Researcher: The target is the Ser/Thr protein kinase RdoA from Bacillaceae: MKKEVESIFTSAVLHQGAAQYSVELESLKELAGFENFIYSGEAHGKTIVLRYCHSSHRTMEQIDAEMDWLHYLKRNGAAVCGPLPSVNGRLAEEIAVDGSEFYLSAFEMAEGKHVDINTNKENTTFFYRWGKAIGELHRLTKDYQPSAGTARRDDYMEMSSEVFADFLPDDPTLKQEVNHLIEVITALPKHSANYFLTHTDLHSGNFYYNGKRLWLFDFDDCAYHYLVHDLAMPLYYSLWKFTGTSTEQQAFAETFFTSLLAGYLSEYELSLLEIENLPLFLRLRDCDLFAILQKEWHGEMTEKQENMLSRMRHRIVQQQPVIDLPYETLYQAAKKMINQQ

The starting minibinder is: MRELTPEERERLQRIAALLSEELANDERLSAGVSAFLPGPYIAVVTYSKSKRILEYIKEKSLEFLREHGLEGVSDESVELEFLYIFNVISIRVV

Modelled complex:
Amino acid sequence: MKKEVESIFTSAVLHQGAAQYSVELESLKELAGFENFIYSGEAHGKTIVLRYCHSSHRTMEQIDAEMDWLHYLKRNGAAVCGPLPSVNGRLAEEIAVDGSEFYLSAFEMAEGKHVDINTNKENTTFFYRWGKAIGELHRLTKDYQPSAGTARRDDYMEMSSEVFADFLPDDPTLKQEVNHLIEVITALPKHSANYFLTHTDLHSGNFYYNGKRLWLFDFDDCAYHYLVHDLAMPLYYSLWKFTGTSTEQQAFAETFFTSLLAGYLSEYELSLLEIENLPLFLRLRDCDLFAILQKEWHGEMTEKQENMLSRMRHRIVQQQPVIDLPYETLYQAAKKMINQQ
Amino acid sequence: MRELTPEERERLQRIAALLSEELANDERLSAGVSAFLPGPYIAVVTYSKSKRILEYIKEKSLEFLREHGLEGVSDESVELEFLYIFNVISIRVV
């Protein structure tokens, strides 16, 4: 988030927005936000979440598109933190600030708590339910028709290409490999069963788990994309966070992905051929994360950070998989788990 | 950084586990805060990106570690790392 945006987000803006959702001012608590200002507060005896988005990050049309999709998902029974209307009955509000504006949305508070993967390495029920939530999301979204006048969100590969253009270092070998990967992914077949609106960011930081259901949130990055990307993100970031030996990580990854995939396939069908493309999306995310970390750590890297980026660069340039999984074997195992329900 | 002896590793792993439970039970923090021993340092991991919350976690962790026999830890022992979806507070203990 830019420092100029932070300086114009005042208590007056916060309180004006809170009033539009009947939030008690004394109940306001700042939550974590990267591109947005996020608060929790009490309204009518319930905790809700307020999101203030500056117009430099998203347009109102983009926010309306997110809200339209999220409203549809909630109405059709998906386990999402649904959008809440303002006192004016709208799903998004505008707060003018000298020369710009904030767009305000409110959401249900998720039930439960974040799950730490390192204390849940063998929780196959949780992994299954994670996959089931993604599959339900895709099943419902396949039939989603945006309300009249709803703008189309961007395609993911366009967003990703902009990140690479802005943040990759001037490194011809690295840039060549990234461009080749983009070409390979962009050449994959697109059809109505494998390519539509996706969450794009389904890591363990974007839901709470109450012991029974996942409550998904943070749809801000939603984009049109290959559906397999939404399966790659849980795996990528679980491995990113994983602590243990390489052997333990491999065993974890096989158990995690088999259970995740079984949950997913219980709700939505992707072929083995689609699942076998998942390594490309893991590598794409490796490139995305490398570029993001280059930007974030620019100017003041520790030796540990430099070594991490060096290892990531090596993996990318050498075209090595993020992890080497026996996808056909895991796919068949997942299918067996479903048949045994 | 020097390697931990097996005895040092076992002791520090127990302290890290106790810290992790203390942070998980803190009403001001989400259950997504954990601590563990990945090397000659204790890593405290959180999804929070709030500077205030990160400072609180750091201060609480340093106090906890001092109370459990690691009297030499201070702000100078701490490294903060942004890893995109989560942050790591690394506390050198050797």
């Amino acid at each position: 988030m830019k420092k100029e945006v932070e300086s114009i987000f005042t208590s007056a803006v916060l309180h004006q927005g809170a009033a539009q959702y009947s939030v008690e001012l004394e109940s306001l608590k700042e939550l974590a936000g990267f591109e947005n200002f996020i608060y929790s507060g009490e309204a009518h005896g319930k905790t809700i979440v307020l999101r203030y988005c500056h117009s430099s990050h998203r347009t109102m049309e983009q926010i309306d598109a997110e809200m339209d999709w999220l409203h549809y998902l909630k109405r059709n029974g998906a386990a999402v933190c649904g959008p809440l209307p303002s006192v004016n009955g709208r799903l998004a509000e505008e707060i003018a600030v000298d020369g710009s504006e904030f767009y305000l949305s409110a959401f249900e508070m998720a039930e439960g708590k974040h799950v730490d993967i390192n204390t849940n390495k063998e929780n196959t029920t949780f992994f299954y339910r994670w996959g089931k939530a993604i599959g339900e999301l895709h099943r419902l979204t396949k039939d989603y028709q945006p309300s009249a006048g709803t703008a189309r969100r961007d395609d993911y590969m366009e967003m990703s290409s902009e990140v690479f253009a802005d943040f990759l270092p001037d490194d011809p070998t690295l840039k060549q490999e990234v461009n080749h990967l983009i070409e390979v992914i962009t050449a994959l077949p697109k059809h109505s069963a494998n390519y539509f609106l996706t969450h794009t960011d389904l890591h363990s930081g974007n839901f709470y788990y109450n012991g029974k259901r996942l409550w998904l949130f943070d749809f801000d990055d939603c984009a049109y994309h290959y559906l397999v990307h939404d399966l790659a993100m849980p795996l990528y970031y679980s491995l990113w966070k994983f602590t243990g030996t390489s052997t333990e990580q491999q065993a974890f990854a096989e158990t995690f992905f088999t259970s995740l995939l079984a949950g997913y396939l219980s709700e939505y069908e992707l072929s083995l051929l689609e699942i076998e493309n998942l390594p490309l999306f893991l590598r794409l995310r490796d490139c995305d994360l490398f570029a993001i970390l280059q930007k974030e750590w620019h100017g003041e890297m520790t030796e540990k950070q430099e070594n991490m980026l060096s290892r990531m660069r090596h993996r990318i340039v050498q075209q090595q998989p993020v992890i080497d999984l026996p996808y056909e074997t895991l796919y068949q195992a997942a299918k067996k788990m479903i048949n045994q329900q | 950084m020097r390697e931990l002896t097996p005895e040092e590793r076992e002791r520090l792993q127990r302290i890290a586990a106790l810290l992790s439970e203390e942070l998980a039970n803190d009403e001001r923090l989400s259950a997504g805060v954990s601590a563990f021993l990945p090397g000659p340092y204790i890593a405290v991991v959180t999804y929070s990106k709030s500077k205030r919350i990160l400072e609180y976690i750091k201060e609480k962790s340093l106090e906890f570690l001092r109370e459990h026999g690691l009297e030499g830890v201070s702000d100078e022992s701490v490294e903060l790392e942004f890893l995109y979806i989560f942050n790591v507070i690394s506390i050198r203990v050797v």

Modeller: All structures here are model-generated, and the binding effects are predicted by scoring them, not measured.

Researcher: What happens with G to P at position 32 and I to P at position 85 of the binder?

Modeller: The candidate is far inferior by the score, so the start remains the incumbent. Both are loop positions: G32 grazes target H114, while I85 rests against target H203 and Y237. The candidate has no reliable pose to explain the loss.

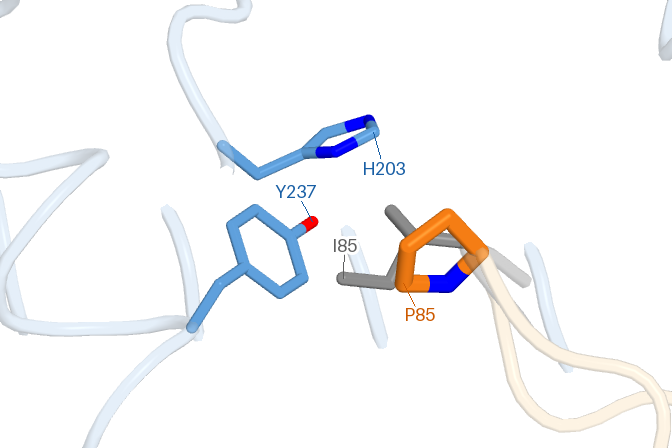
I to P at position 85, with the old side chain gray, the new one orange, and target H203 and Y237 blue. Only one of the repeated predictions is pictured each time, with dashes for its possible hydrogen bonds; the text follows the consensus of the predictions, so the two can differ.

Researcher: And Y to K at position 47 with E to Y at position 79?

Modeller: They are predicted to be very harmful. Loop residue Y47 lies against target H114, S204 and G205 and hydrogen-bonds to S204 and K241, whereas strand residue E79 hardly reaches the target. Losing Y47 seems the likelier cause, though the new placement is uncertain.

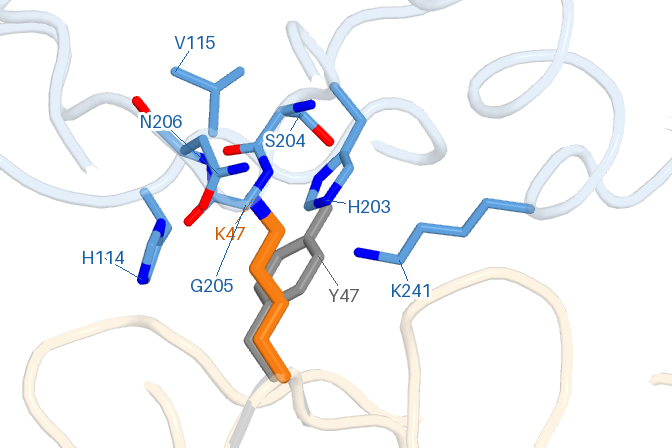
Y to K at position 47, overlaid on the incumbent's pose, near target H114, S204 and K241.

Researcher: What about F to E at position 82 with I to P at position 85?

Modeller: This candidate is inferior by the score. In the incumbent, strand residue F82 hydrogen-bonds through its backbone to target W297, and I85 meets target H203 and Y237. The replacements cannot be placed reliably.

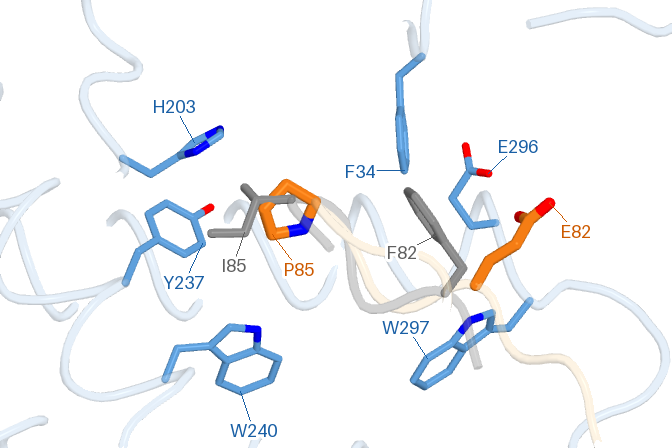
F to E at position 82 and I to P at position 85, near target H203, Y237 and W297.

Researcher: And P to N at position 38 with V to R at position 88?

Modeller: These are predicted to stabilize the complex greatly, and the candidate becomes the incumbent. Neither strand position had a steady contact; now N38 lies against target T243 and R88 brushes it. Binder F36 gains target T119 and binder I85 gains target K241, although contacts with target W297 are lost. Removing proline may let the strand settle better, but neither substitution is isolated.

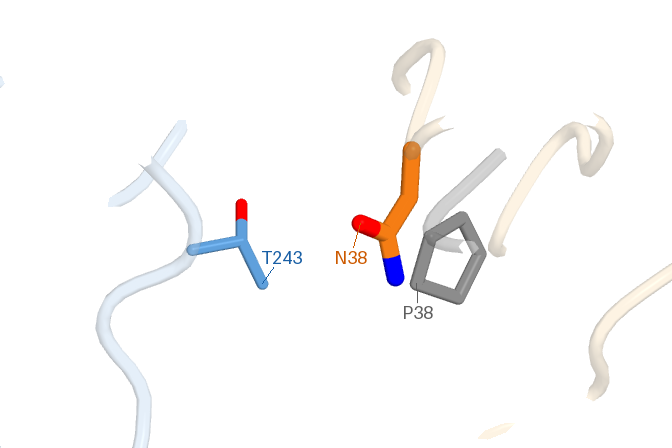
P to N at position 38, beside target T243.

Researcher: From there, I to V at position 85 and R to N at position 88?

Modeller: The result is far inferior by the score. Valine shortens a side chain that reaches target H203, Y237 and K241, while binder R88 has only a marginal contact to lose. Without a dependable pose, the cause stays open.

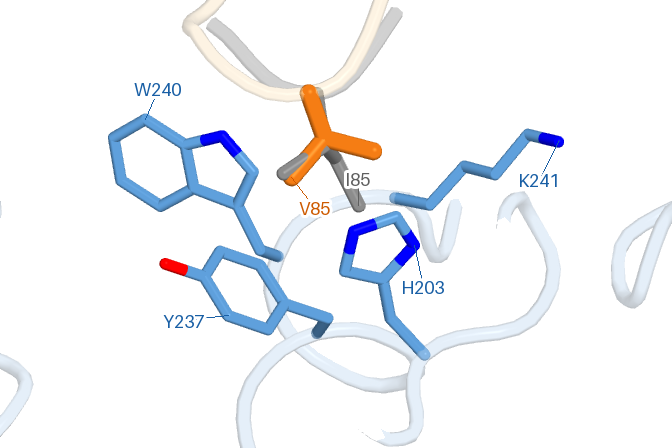
I to V at position 85, near target H203, Y237 and K241.

Researcher: How do G to R at position 32 and Y to V at position 84 fare?

Modeller: They are predicted to destabilize the complex strongly. R32 settles against target H114. In the binder's other altered loop, V84 keeps target L289 and I292 and adds L293, but loses F34 and Y237. Valine is probably too short to span that hydrophobic patch.

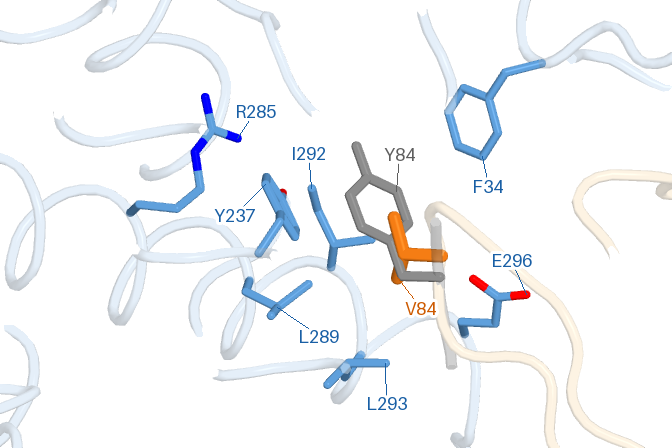
Y to V at position 84, among target F34, Y237, L289 and I292.

Researcher: And A to R at position 31 with S to Y at position 34?

Modeller: The pair is predicted to be harmful. Loop residue R31 adds contacts with target G112 and Y208. On the strand, Y34 trades serine's hydrogen bond to target D116 for one to the backbone of H114, and binder F36 loses target T243. Those losses may outweigh the gains.

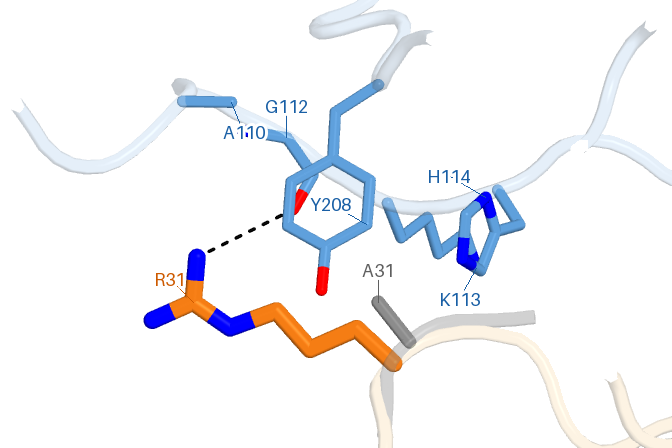
A to R at position 31, near target G112, K113 and Y208.

Researcher: What of A to G at position 31 with F to I at position 36?

Modeller: By the score, that is inferior. G31 loses alanine's packing against target K113 and its backbone hydrogen bond with H114. I36 keeps target N118 and T243 but misses T119. Either smaller residue could loosen the fit.

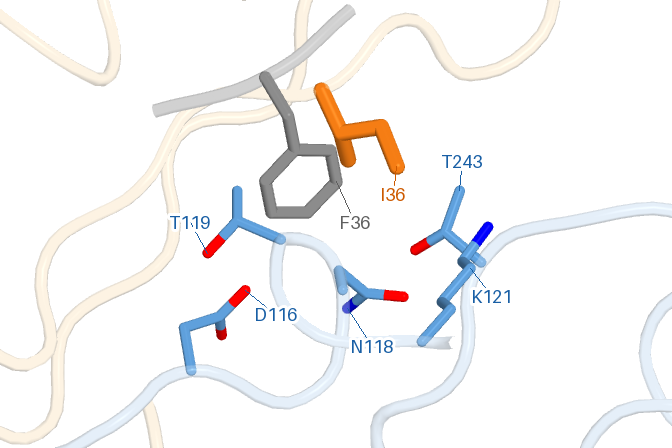
F to I at position 36, near target N118, T119 and T243.

Researcher: And F to R at position 36 with S to D at position 77?

Modeller: Together they are predicted to be very harmful. R36 hydrogen-bonds to target T243, but loses T119 and brings its positive charge near target K121, suggesting repulsion. Binder loop position 77 has no steady contact either way.

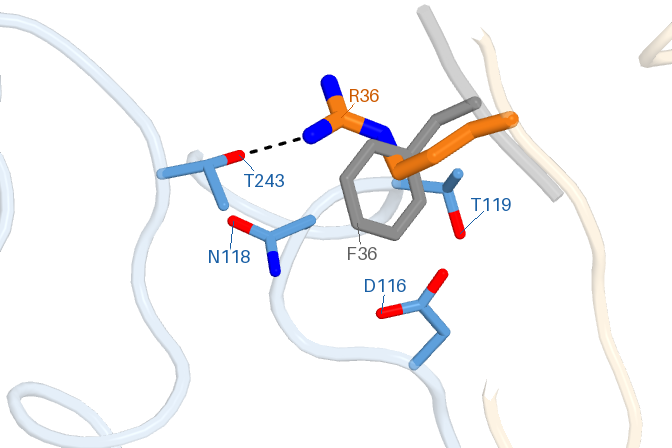
F to R at position 36, near target N118, T119 and T243.

Researcher: What about Y to Q at position 47 with Y to I at position 84?

Modeller: That candidate is far inferior by the score. Q47 still meets target H114 and G205 but lacks the hydrogen bonds to S204 and K241. I84 keeps target L289 and I292 while losing F34 and Y237. Both tyrosines seem to offer reach that these replacements lack.

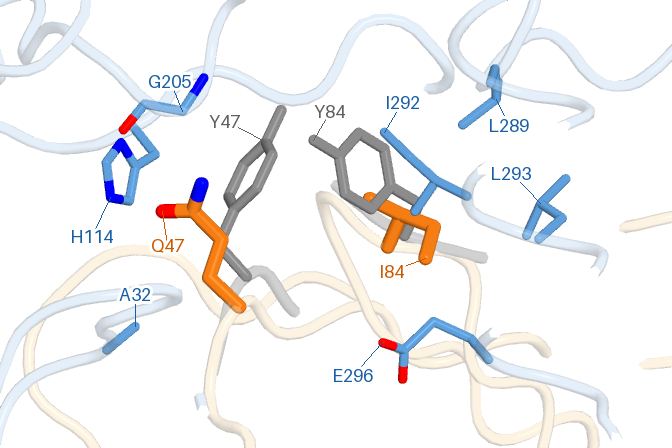
Y to I at position 84 and Y to Q at position 47, near target L289, I292, H114 and G205.

Researcher: And Y to H at position 84 with F to L at position 86?

Modeller: They are predicted to destabilize the complex. H84 retains target F34, Y237 and L289 and hydrogen-bonds to E296, but loses I292. Strand residue L86 meets target K241 as phenylalanine does. Histidine's smaller ring may only partly replace tyrosine's.

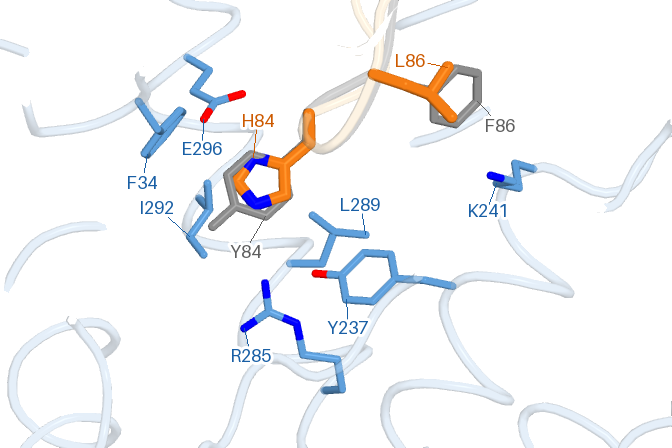
Y to H at position 84 and F to L at position 86, near target Y237, K241 and E296.

Researcher: How about N to S at position 38 with Y to V at position 84?

Modeller: The score rates this far inferior. S38 hardly reaches target T243, and V84 again loses target F34 and Y237. Two large drops sharing this valine point toward position 84, without isolating it.

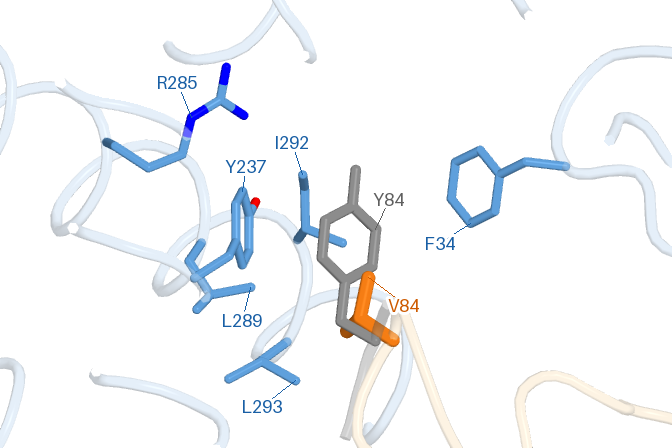
Y to V at position 84, near target F34, Y237 and L293.

Researcher: And G to S at position 32 with I to N at position 85?

Modeller: These substitutions are predicted to be very harmful. S32 leans on target H114, while N85 keeps target H203 and Y237 but loses K241. Burying a polar amide against those rings may be costly.

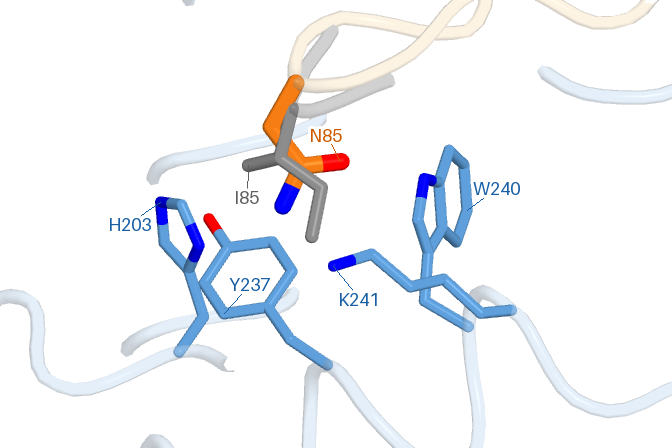
I to N at position 85, near target H203, Y237 and K241.

Researcher: What do Y to N at position 47 and F to M at position 82 give?

Modeller: A candidate that is inferior by the score. N47 hydrogen-bonds to target H114 but gives up S204, G205 and K241. M82 only skims target W297, like phenylalanine, so the missing tyrosine is the likelier cause.

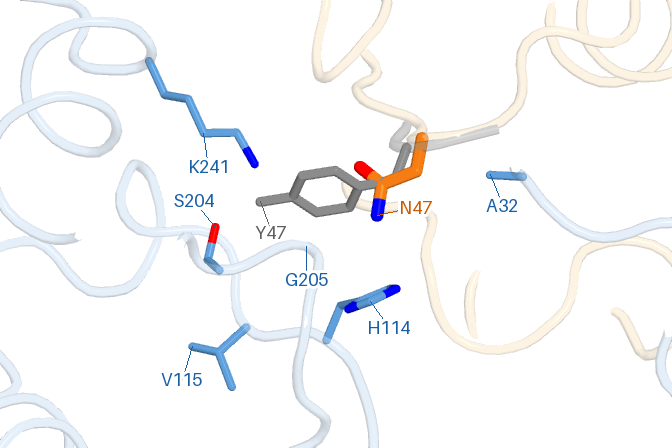
Y to N at position 47, near target H114, S204 and K241.

Researcher: And F to E at position 82 with I to P at position 85, on this incumbent?

Modeller: The candidate is superior by the score and becomes the incumbent. The backbone of E82 hydrogen-bonds to target W297, and P85 keeps target H203 and Y237 while losing K241. Binder L83 gains packing, and Y84 a backbone hydrogen bond, with target W240. Proline may hold the loop in a suitable shape. The same pair is inferior on the starting design, so its effect appears to depend on binder N38, R88 or both.

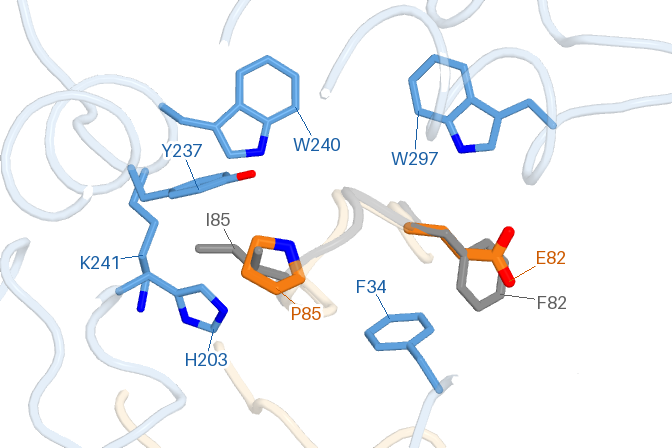
I to P at position 85 and F to E at position 82, near target H203, Y237, W240 and W297.

Researcher: From there, N to S at position 38 and L to F at position 83?

Modeller: They are predicted to destabilize the complex greatly. S38 draws away from target T243. Strand residue F83 still meets target W240 and M308, but loses leucine's backbone hydrogen bond to W240, perhaps because the ring displaces the strand.

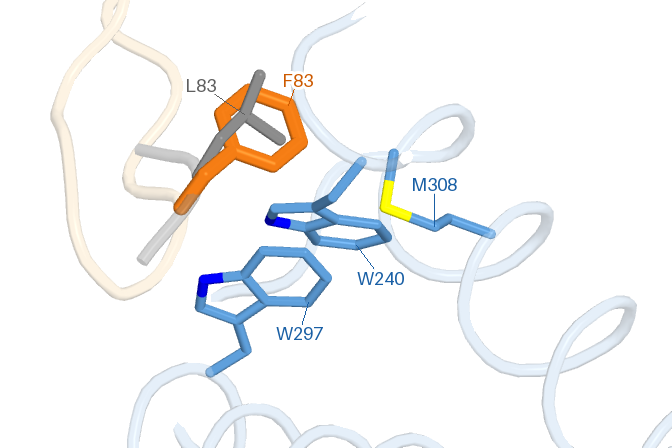
L to F at position 83, near target W240, W297 and M308.

Researcher: And E to N at position 81 with L to R at position 83?

Modeller: That is far inferior by the score. Strand residue E81 only grazes target K304, whereas L83 sits against target W240 and M308. A charge probably suits that nonpolar surface poorly, though there is no trustworthy pose to show it.

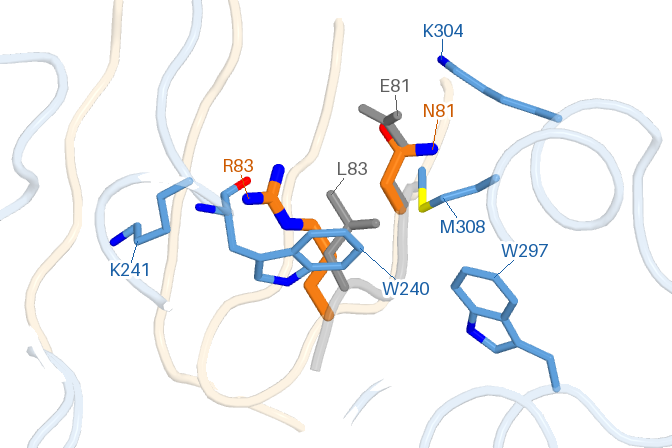
L to R at position 83 and E to N at position 81, overlaid on the incumbent's pose, near target W240, K304 and M308.

Researcher: Which design is best overall?

Modeller: The incumbent carrying N38, E82, P85 and R88 is far superior to the start by the score, with a confidently predicted interface. Its sequence is: MRELTPEERERLQRIAALLSEELANDERLSAGVSAFLNGPYIAVVTYSKSKRILEYIKEKSLEFLREHGLEGVSDESVELEELYPFNRISIRVV

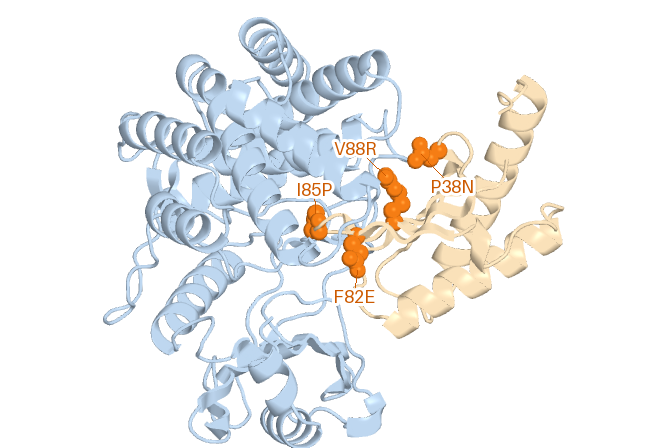
The final complex, with the target pale blue, the binder pale orange and side chains that differ from the start as orange spheres.

Researcher: What does this target want from a binder?

Modeller: The predictions favor a largely hydrophobic stretch at binder positions 83 to 86: leucine against target W240 and M308, tyrosine spanning F34, L289 and I292, proline against H203 and Y237, and phenylalanine on K241. Hydrogen bonds from the binder's backbone to target W240 and W297 accompany that packing. P85 is favored only in combination with E82, N38 and R88.

Elsewhere they favor binder Y47, whose ring and hydroxyl can both pack and hydrogen-bond around target S204 and K241, and an aromatic F36 with N38 at target T243. Small A31 and S34 suit the surface at target H114 and D116.

Because the substitutions come in pairs, individual preferences are inferences. The predictions argue against shrinking either tyrosine, arginine at 36 or 83, a ring at 83, asparagine or valine at 85, and enlarging 31 and 34 together.